# Changes to a minibinder against a DUF3515 domain-containing protein

The binder covered an exposed strand edge on its target, a DUF3515 domain-containing protein, along with the loop leading into that strand, a neighbouring hydrophobic patch and the C-terminal tail. All structures and binding effects described here were computed, and none was measured.

Target sequence: MRPRTGLLAAALGLVSLTACGEGAVRAVPFDASDSAVCLEVAARWPGTIGPYEARVTAVQSEGVAAWGEPPIVARCGKAPPGPTTDPCIDVGGVDWVATVLDDGGTMFTTYGRDPAIEVLVPESYDSHPLLLPPLDDAARVVPQTLGECSSPQG

Starting minibinder, 66 residues: QSIMEIYKEIKKKNPDDEEKVAKEFAKKMEKRGLSKEAIKKFLKFLQKMPPSFLENKDVKLKFNPQ

The two are predicted to dock like this:
Amino acid sequence: MRPRTGLLAAALGLVSLTACGEGAVRAVPFDASDSAVCLEVAARWPGTIGPYEARVTAVQSEGVAAWGEPPIVARCGKAPPGPTTDPCIDVGGVDWVATVLDDGGTMFTTYGRDPAIEVLVPESYDSHPLLLPPLDDAARVVPQTLGECSSPQG
Amino acid sequence: QSIMEIYKEIKKKNPDDEEKVAKEFAKKMEKRGLSKEAIKKFLKFLQKMPPSFLENKDVKLKFNPQ
Repeated sequence: MRPRTGLLAAALGLVSLTACGEGAVRAVPFDASDSAVCLEVAARWPGTIGPYEARVTAVQSEGVAAWGEPPIVARCGKAPPGPTTDPCIDVGGVDWVATVLDDGGTMFTTYGRDPAIEVLVPESYDSHPLLLPPLDDAARVVPQTLGECSSPQG
Repeated sequence: QSIMEIYKEIKKKNPDDEEKVAKEFAKKMEKRGLSKEAIKKFLKFLQKMPPSFLENKDVKLKFNPQ
């Protein structure tokens, strides 16, 4: 006689609920990540970047979002960049400063907008700056009042 | 002529000679007033880009303002 417990089956069902949080993206928010302007930026984070789906982040902050594996990470609240020898890239009318990192990834920081948005793209992705267009609407929340990158056509 | 167009022309003429591409690009960028440090960073960025980037009309490479 083993009438013991359909209740144990119910307990097993509850155990399946503890899988949340595994593989969350570790990204440290900027101090201004939950500022009013970054909340407006966050309302426009894209659901996907190309074929890459949004990921859960370990720190729940509006100004942080991530996509794909390895994760593409966007963070709102960065201090606007000053003069630099890094190239500038215009993508969809948004100026980004592009910094090639030692690990082969690329860091993109919006130029002329306060606060800036930073996007980190891991090395393994192809055509790093071509991942930026889905972020254009979010970036344009912050007006470009601090200057534009220069064009060779004058 | 944009920075991207200049790089693409040099690559087209020298498809298998990365050293020559870098040298010719640097020469043209010096004439436009870029420092040696800026040129190195432009090359580091451009040399990682696939043909799909180089042919994309919606992306423009610019100077960082001074």

In the starting model, the binder's short strand paired with target C88 and D90 through backbone hydrogen bonds. Its third helix ran from target T85 across target P87, I89, A98 and V100, and its fourth helix met target P129 and L130. Below, target residues are always labelled as such, and all others belong to the binder.

## L61→S

The L61→S candidate was predicted to bind far less well than the starting design. L61, in the binder's strand, had only grazed target P87, C88, I89 and P152. Serine no longer reached the prolines, and F63 lost its backbone hydrogen bond to target S150. New hydrogen bonds from N64 and Q66 did not compensate. Leucine may have held the strand and adjoining loop in position despite its light contacts.

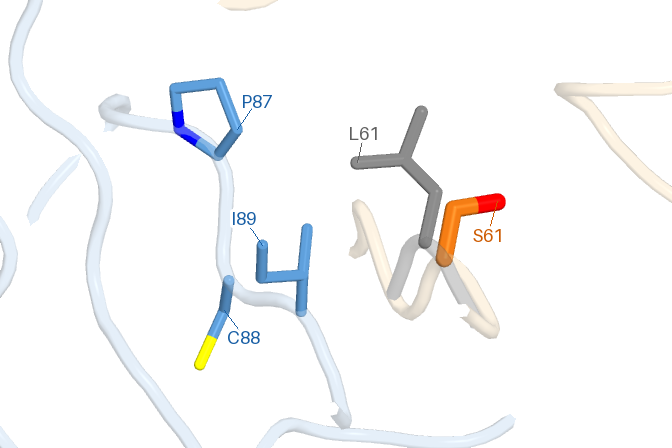
L61→S beside target P87, C88 and I89, with the old side chain gray, the new one orange and target residues blue. Each close-up shows one of several predicted models, with close polar atoms joined by dashes; the text goes by what most predictions agree on, which may be fewer bonds.

## F42→H

In the computational screen, F42→H was predicted to leave binding about unchanged, and it was not kept. Histidine rested on target P87 from the third helix, as phenylalanine had, although P50 lost contact with target D126. A more polar ring apparently served as well against the proline.

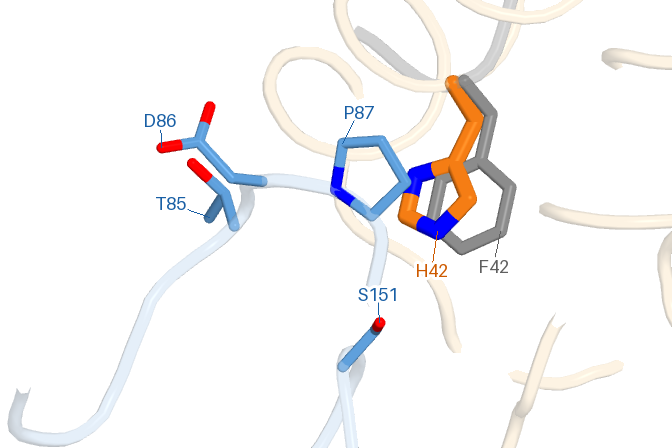
F42→H near target T85, D86, P87 and S151.

## A38→L + K41→T + N64→H

Together, A38→L + K41→T + N64→H greatly decreased the binder's predicted affinity. Previously, A38 had touched target T85, K41 had formed a hydrogen bond to target T85 and a salt bridge with target D86, and N64 had lain against target T84. The candidate could not be placed reliably on the target, so contacts could not explain the loss or single out a change.

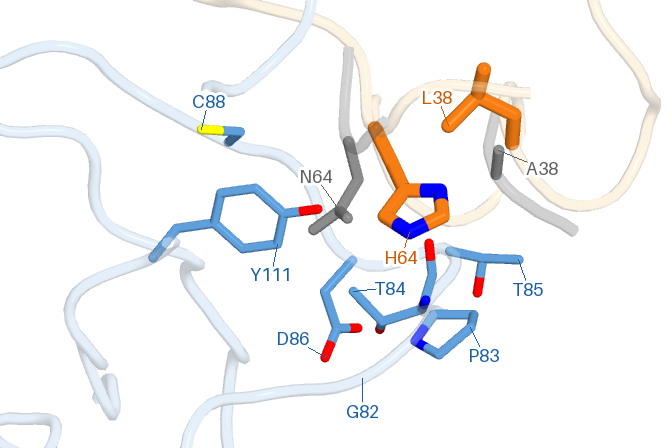
N64→H and A38→L around target P83, T84, T85, D86 and Y111.

## F45→K + F53→I + F63→T

Relative to the best design so far, F45→K + F53→I + F63→T was expected to bind far worse. F45 had covered target P87, I89, A98, V100 and P129, while F53 had met target P129 and L130, and F63 target P152. No dependable binding arrangement emerged. Putting a charged lysine on a hydrophobic patch was a plausible cause, though the other changes could have contributed.

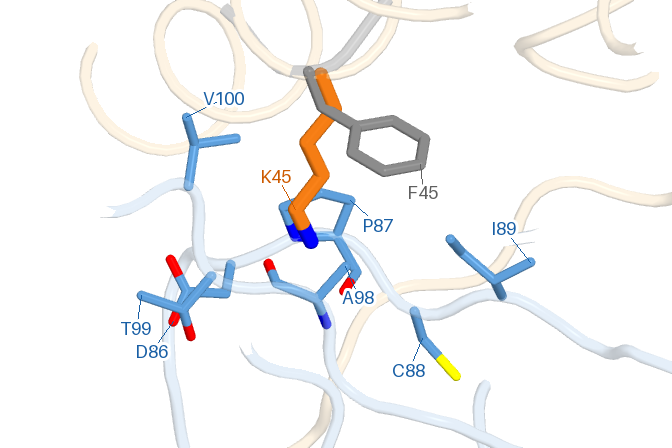
F45→K, with the candidate overlaid on the earlier design's pose, among target P87, I89, A98 and V100.

## F63→M

F63→M left predicted affinity roughly as it was and was not adopted. In the loop after the binder's strand, methionine preserved both the backbone hydrogen bond to target S150 and the packing against target P152. This suggested that the position did not need an aromatic ring.

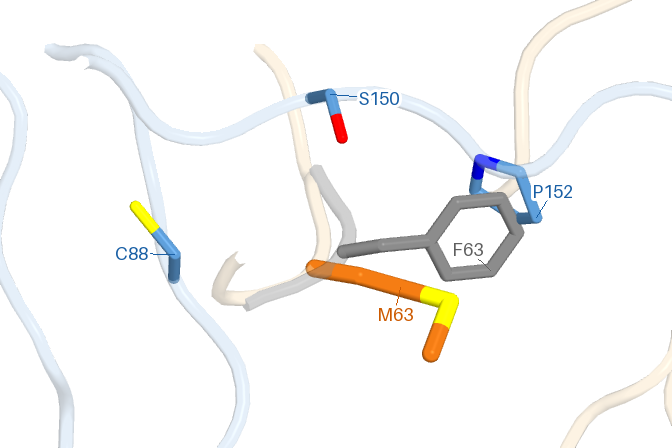
F63→M with target C88, S150 and P152.

## F45→I

With F45→I, modelled binding appeared sharply diminished. Isoleucine still touched target A98 and V100 but gave up target P87, I89 and P129. M49, P50 and S52 also lost contacts with the target, and gains at K41, D58 and L61 did not make up the difference. Hydrophobicity alone seemed insufficient, since the shorter, branched side chain did not span the patch.

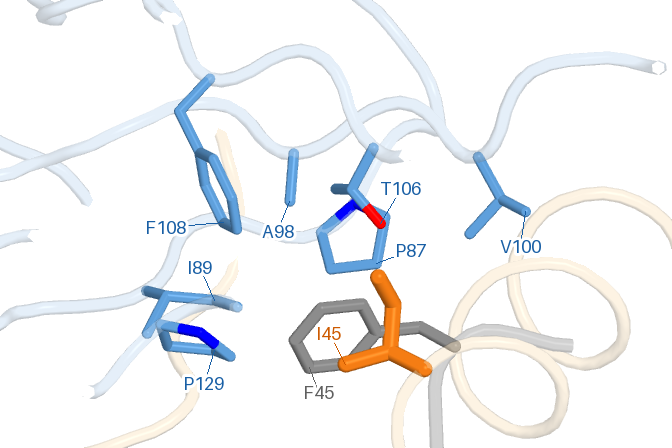
F45→I facing target P87, I89, A98, V100 and P129.

## S35→H + K60→Y + Q66→T

In predicted binding, the S35→H + K60→Y + Q66→T candidate underperformed the best design so far. Y60 retained the strand's backbone hydrogen bond to target D90 and added packing there. H35 lost a faint contact with target T85, and T66 brushed only target P83. Farther off, P50 and S52 lost their contacts with target D126 and S127. Removing a positive charge beside an aspartate may have mattered, but no change was tested alone.

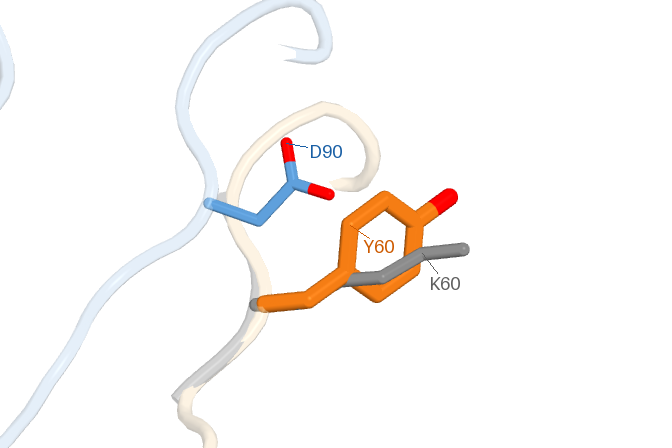
K60→Y next to target D90.

## A38→H

The screen predicted that A38→H would weaken binding. Like alanine, histidine sat against target T85 from the third helix, and the only contact lost was between P50 and target D126. That loss had been harmless with F42→H, so the contacts left the result unexplained. A bulky ring may have fitted poorly so close to the target loop.

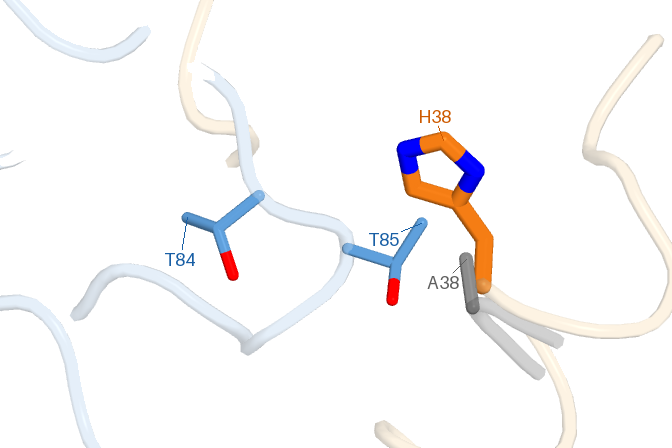
A38→H beside target T84 and T85.

## R32→K + K41→N + F63→V

Within the binder, R32→K + K41→N + F63→V increased predicted affinity, and all three changes were carried forward. N41 exchanged the salt bridge with target D86 for a hydrogen bond and still bonded to target T85. V63 kept the contacts with target S150 and P152, K32 in the second helix came within reach of target Q153 and G154, and N64 gained contact with target Y111. A short amide may have suited the polar target loop, but the credit belonged to the set.

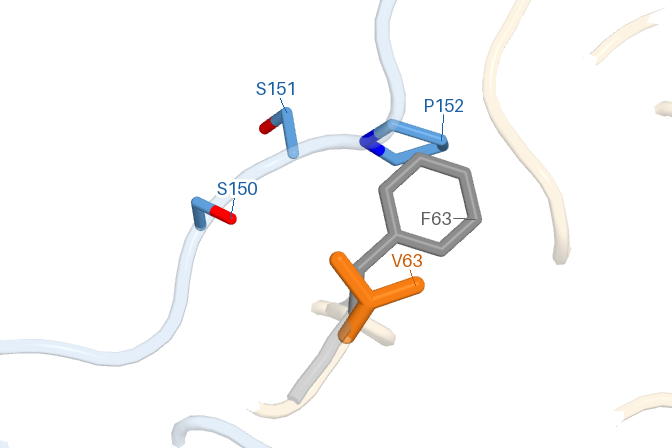
F63→V alongside target S150, S151 and P152.

## K60→V + N64→S + Q66→Y

Compared with the best design so far, K60→V + N64→S + Q66→Y was expected to bind about the same, and it was set aside. V60 maintained the backbone pairing with target D90. S64 gained a hydrogen bond to the backbone of target T84, while Y66 lost the one that glutamine had made there. These effects may have cancelled.

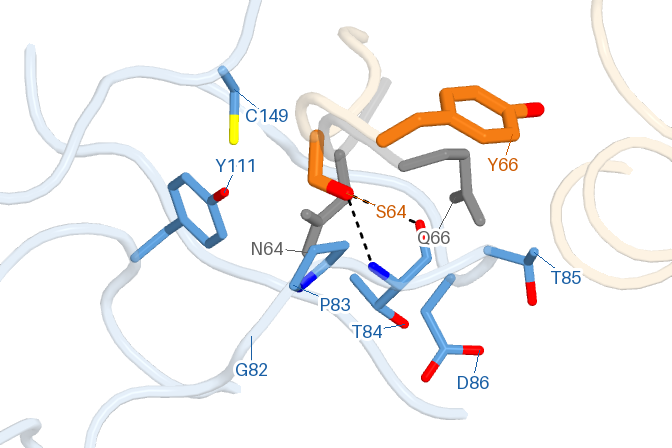
N64→S and Q66→Y near target P83, T84 and Y111.

## P65→I

P65→I made little difference to computed affinity, so proline stayed. Near the binder's C-terminus, P65 had leaned on target Y111, whereas isoleucine found no lasting contact. That ring-to-ring packing seemed to contribute little.

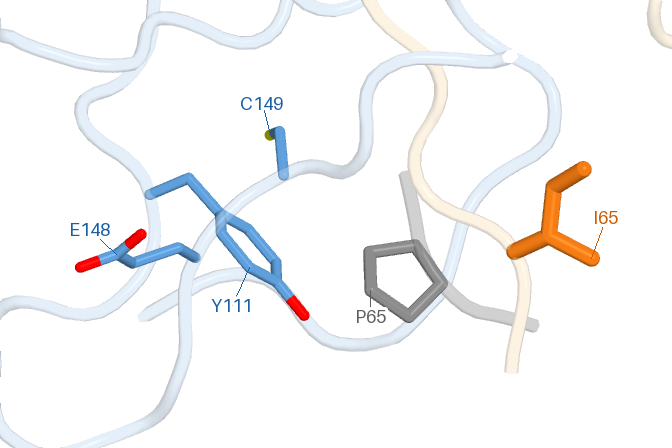
P65→I with target Y111, E148 and C149.

## F42→S

In the presence of F42→S, predicted binding was diminished. Serine scarcely reached target P87, against which phenylalanine had packed. Since histidine had been tolerated here, the likely problem was lost side-chain surface more than added polarity.

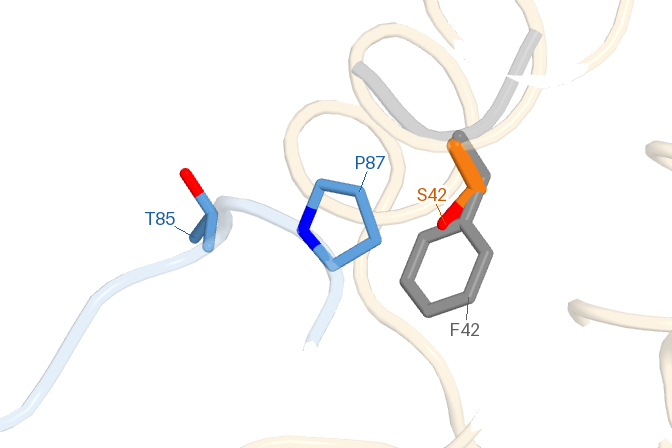
F42→S near target T85 and P87.

## F42→L + F45→Y + V59→F

The F42→L + F45→Y + V59→F candidate fell short of the best design so far in modelled binding. L42 still met target P87, but Y45 lost target I89 and P129. F59, just before the strand, extended beyond target V91 to target I89, P129, L130 and P133, and F53 also reached target I89. The added hydroxyl or the new ring may have displaced residue 45 from part of its patch, though the individual effects were not separated.

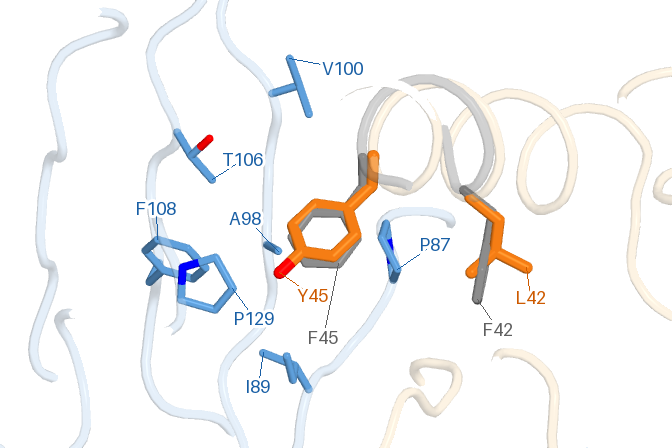
F45→Y and F42→L among target P87, I89, A98, V100 and P129.

## A38→N

A38→N was predicted to leave binding essentially unchanged and was not retained. Asparagine stayed against target T85 and added a hydrogen bond to its backbone. Such a bond can yield little because both partners must first give up bonds to water.

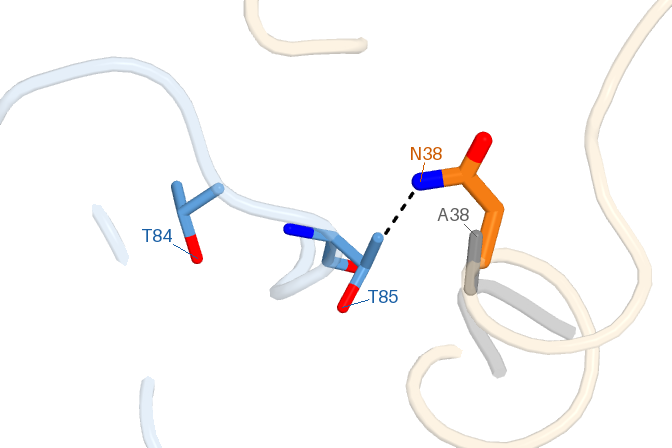
A38→N beside target T84 and T85.

## M4→K

The M4→K change raised the binder's computed affinity and was carried forward. Neither methionine nor lysine at this first-helix position made a persistent contact with the target, so the interface offered no direct explanation. An effect on the binder's fold, or longer-range attraction to the acidic target, was possible.

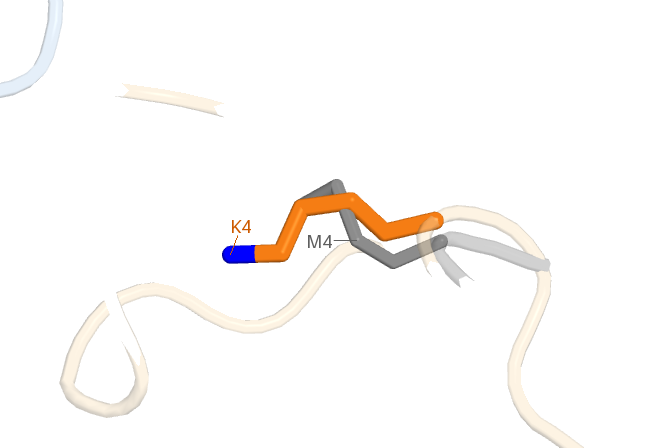
M4→K, with no target residue near enough to be drawn.

## N64→A

Relative to the best design so far, N64→A was predicted to bind better, and it was kept. Asparagine had packed against target T84, while alanine only skimmed target T84, D86, C88, Y111 and C149. Its neighbour P65 gained a backbone hydrogen bond with target T84, although S52 lost its bond to target S127 and V63 its packing on target S150. The smaller side chain may have let the two backbones approach each other.

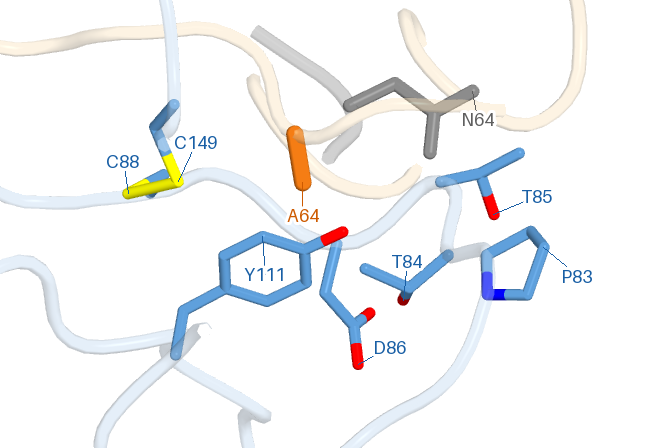
N64→A surrounded by target T84, D86, C88, Y111 and C149.

## K48→I

K48→I left expected affinity about where it was, and lysine remained. At the end of the third helix, isoleucine kept the contact with target V100 but lost the hydrogen bond to the backbone of target G104. Q66 meanwhile gained contact with target T85. The lysine's hydrogen bond appeared dispensable.

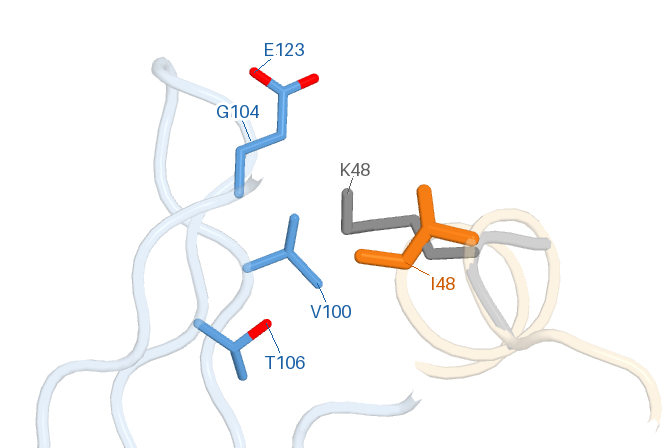
K48→I near target V100, G104, T106 and E123.

## A64→Y

With A64→Y, binding appeared weaker in the model. Tyrosine lay against target G82, P83, T84 and Y111, making firmer contact than alanine had. However, the backbone hydrogen bond between P65 and target T84 disappeared, as did the contact of V59 with target L130. This supported the inference that bulk at position 64 held the backbones apart.

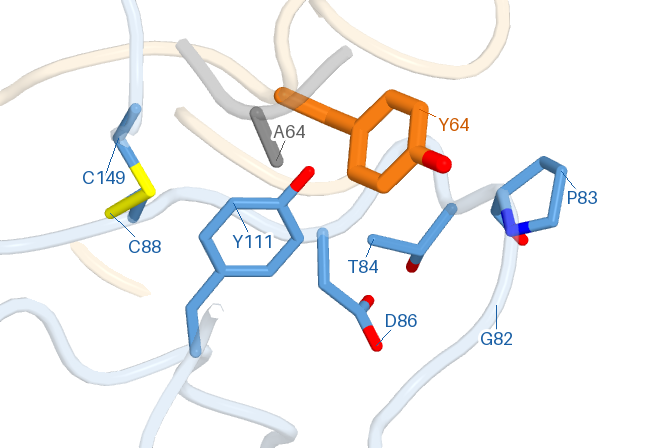
A64→Y beside target G82, P83, T84 and Y111.

## The design with M4→K + R32→K + K41→N + F63→V + N64→A

The best design overall was the one reached with N64→A. It was predicted to bind far better than the starting design, and its interface was modelled with confidence.

Final sequence: QSIKEIYKEIKKKNPDDEEKVAKEFAKKMEKKGLSKEAIKNFLKFLQKMPPSFLENKDVKLKVAPQ

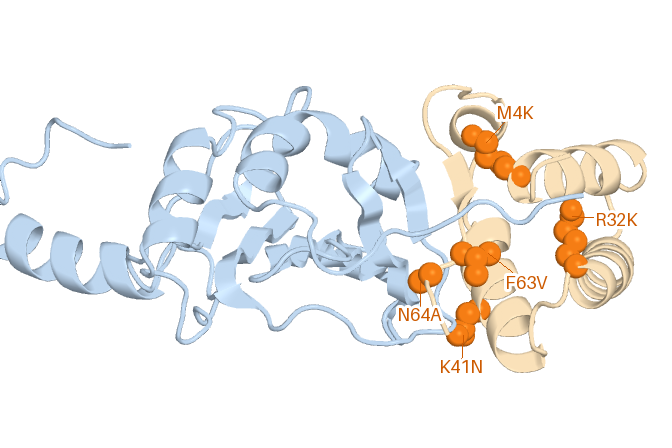
The whole final complex, with the target pale blue, the binder pale orange and side chains that differ from the start as orange spheres.

The predictions favored a binder that paired its backbone with the target's strand edge and covered the hydrophobic patch beside it. K60 and K62 supplied the pairing, and K62, which was never varied, also formed salt bridges with target D90 and D95. Between them, leucine at 61 was strongly preferred to serine. On the patch, phenylalanine at 45 did best: isoleucine was far worse, and the combinations containing lysine or tyrosine also lost ground. Position 42 seemed to need enough bulk to cover target P87, which phenylalanine or histidine provided and serine did not.

Along the target loop from T84 to D86, the predictions favored compact side chains: alanine or asparagine over histidine at 38, and alanine over asparagine or tyrosine at 64. Asparagine at 41 hydrogen-bonded to this loop, though it was tested only in combination. Position 63 accepted nonpolar side chains of varied size against target P152, and lysine was preferred to methionine at 4, away from the interface. Overall, the models argued against shrinking the side chains at 42, 45 and 61, and against crowding the target loop for the sake of added contact.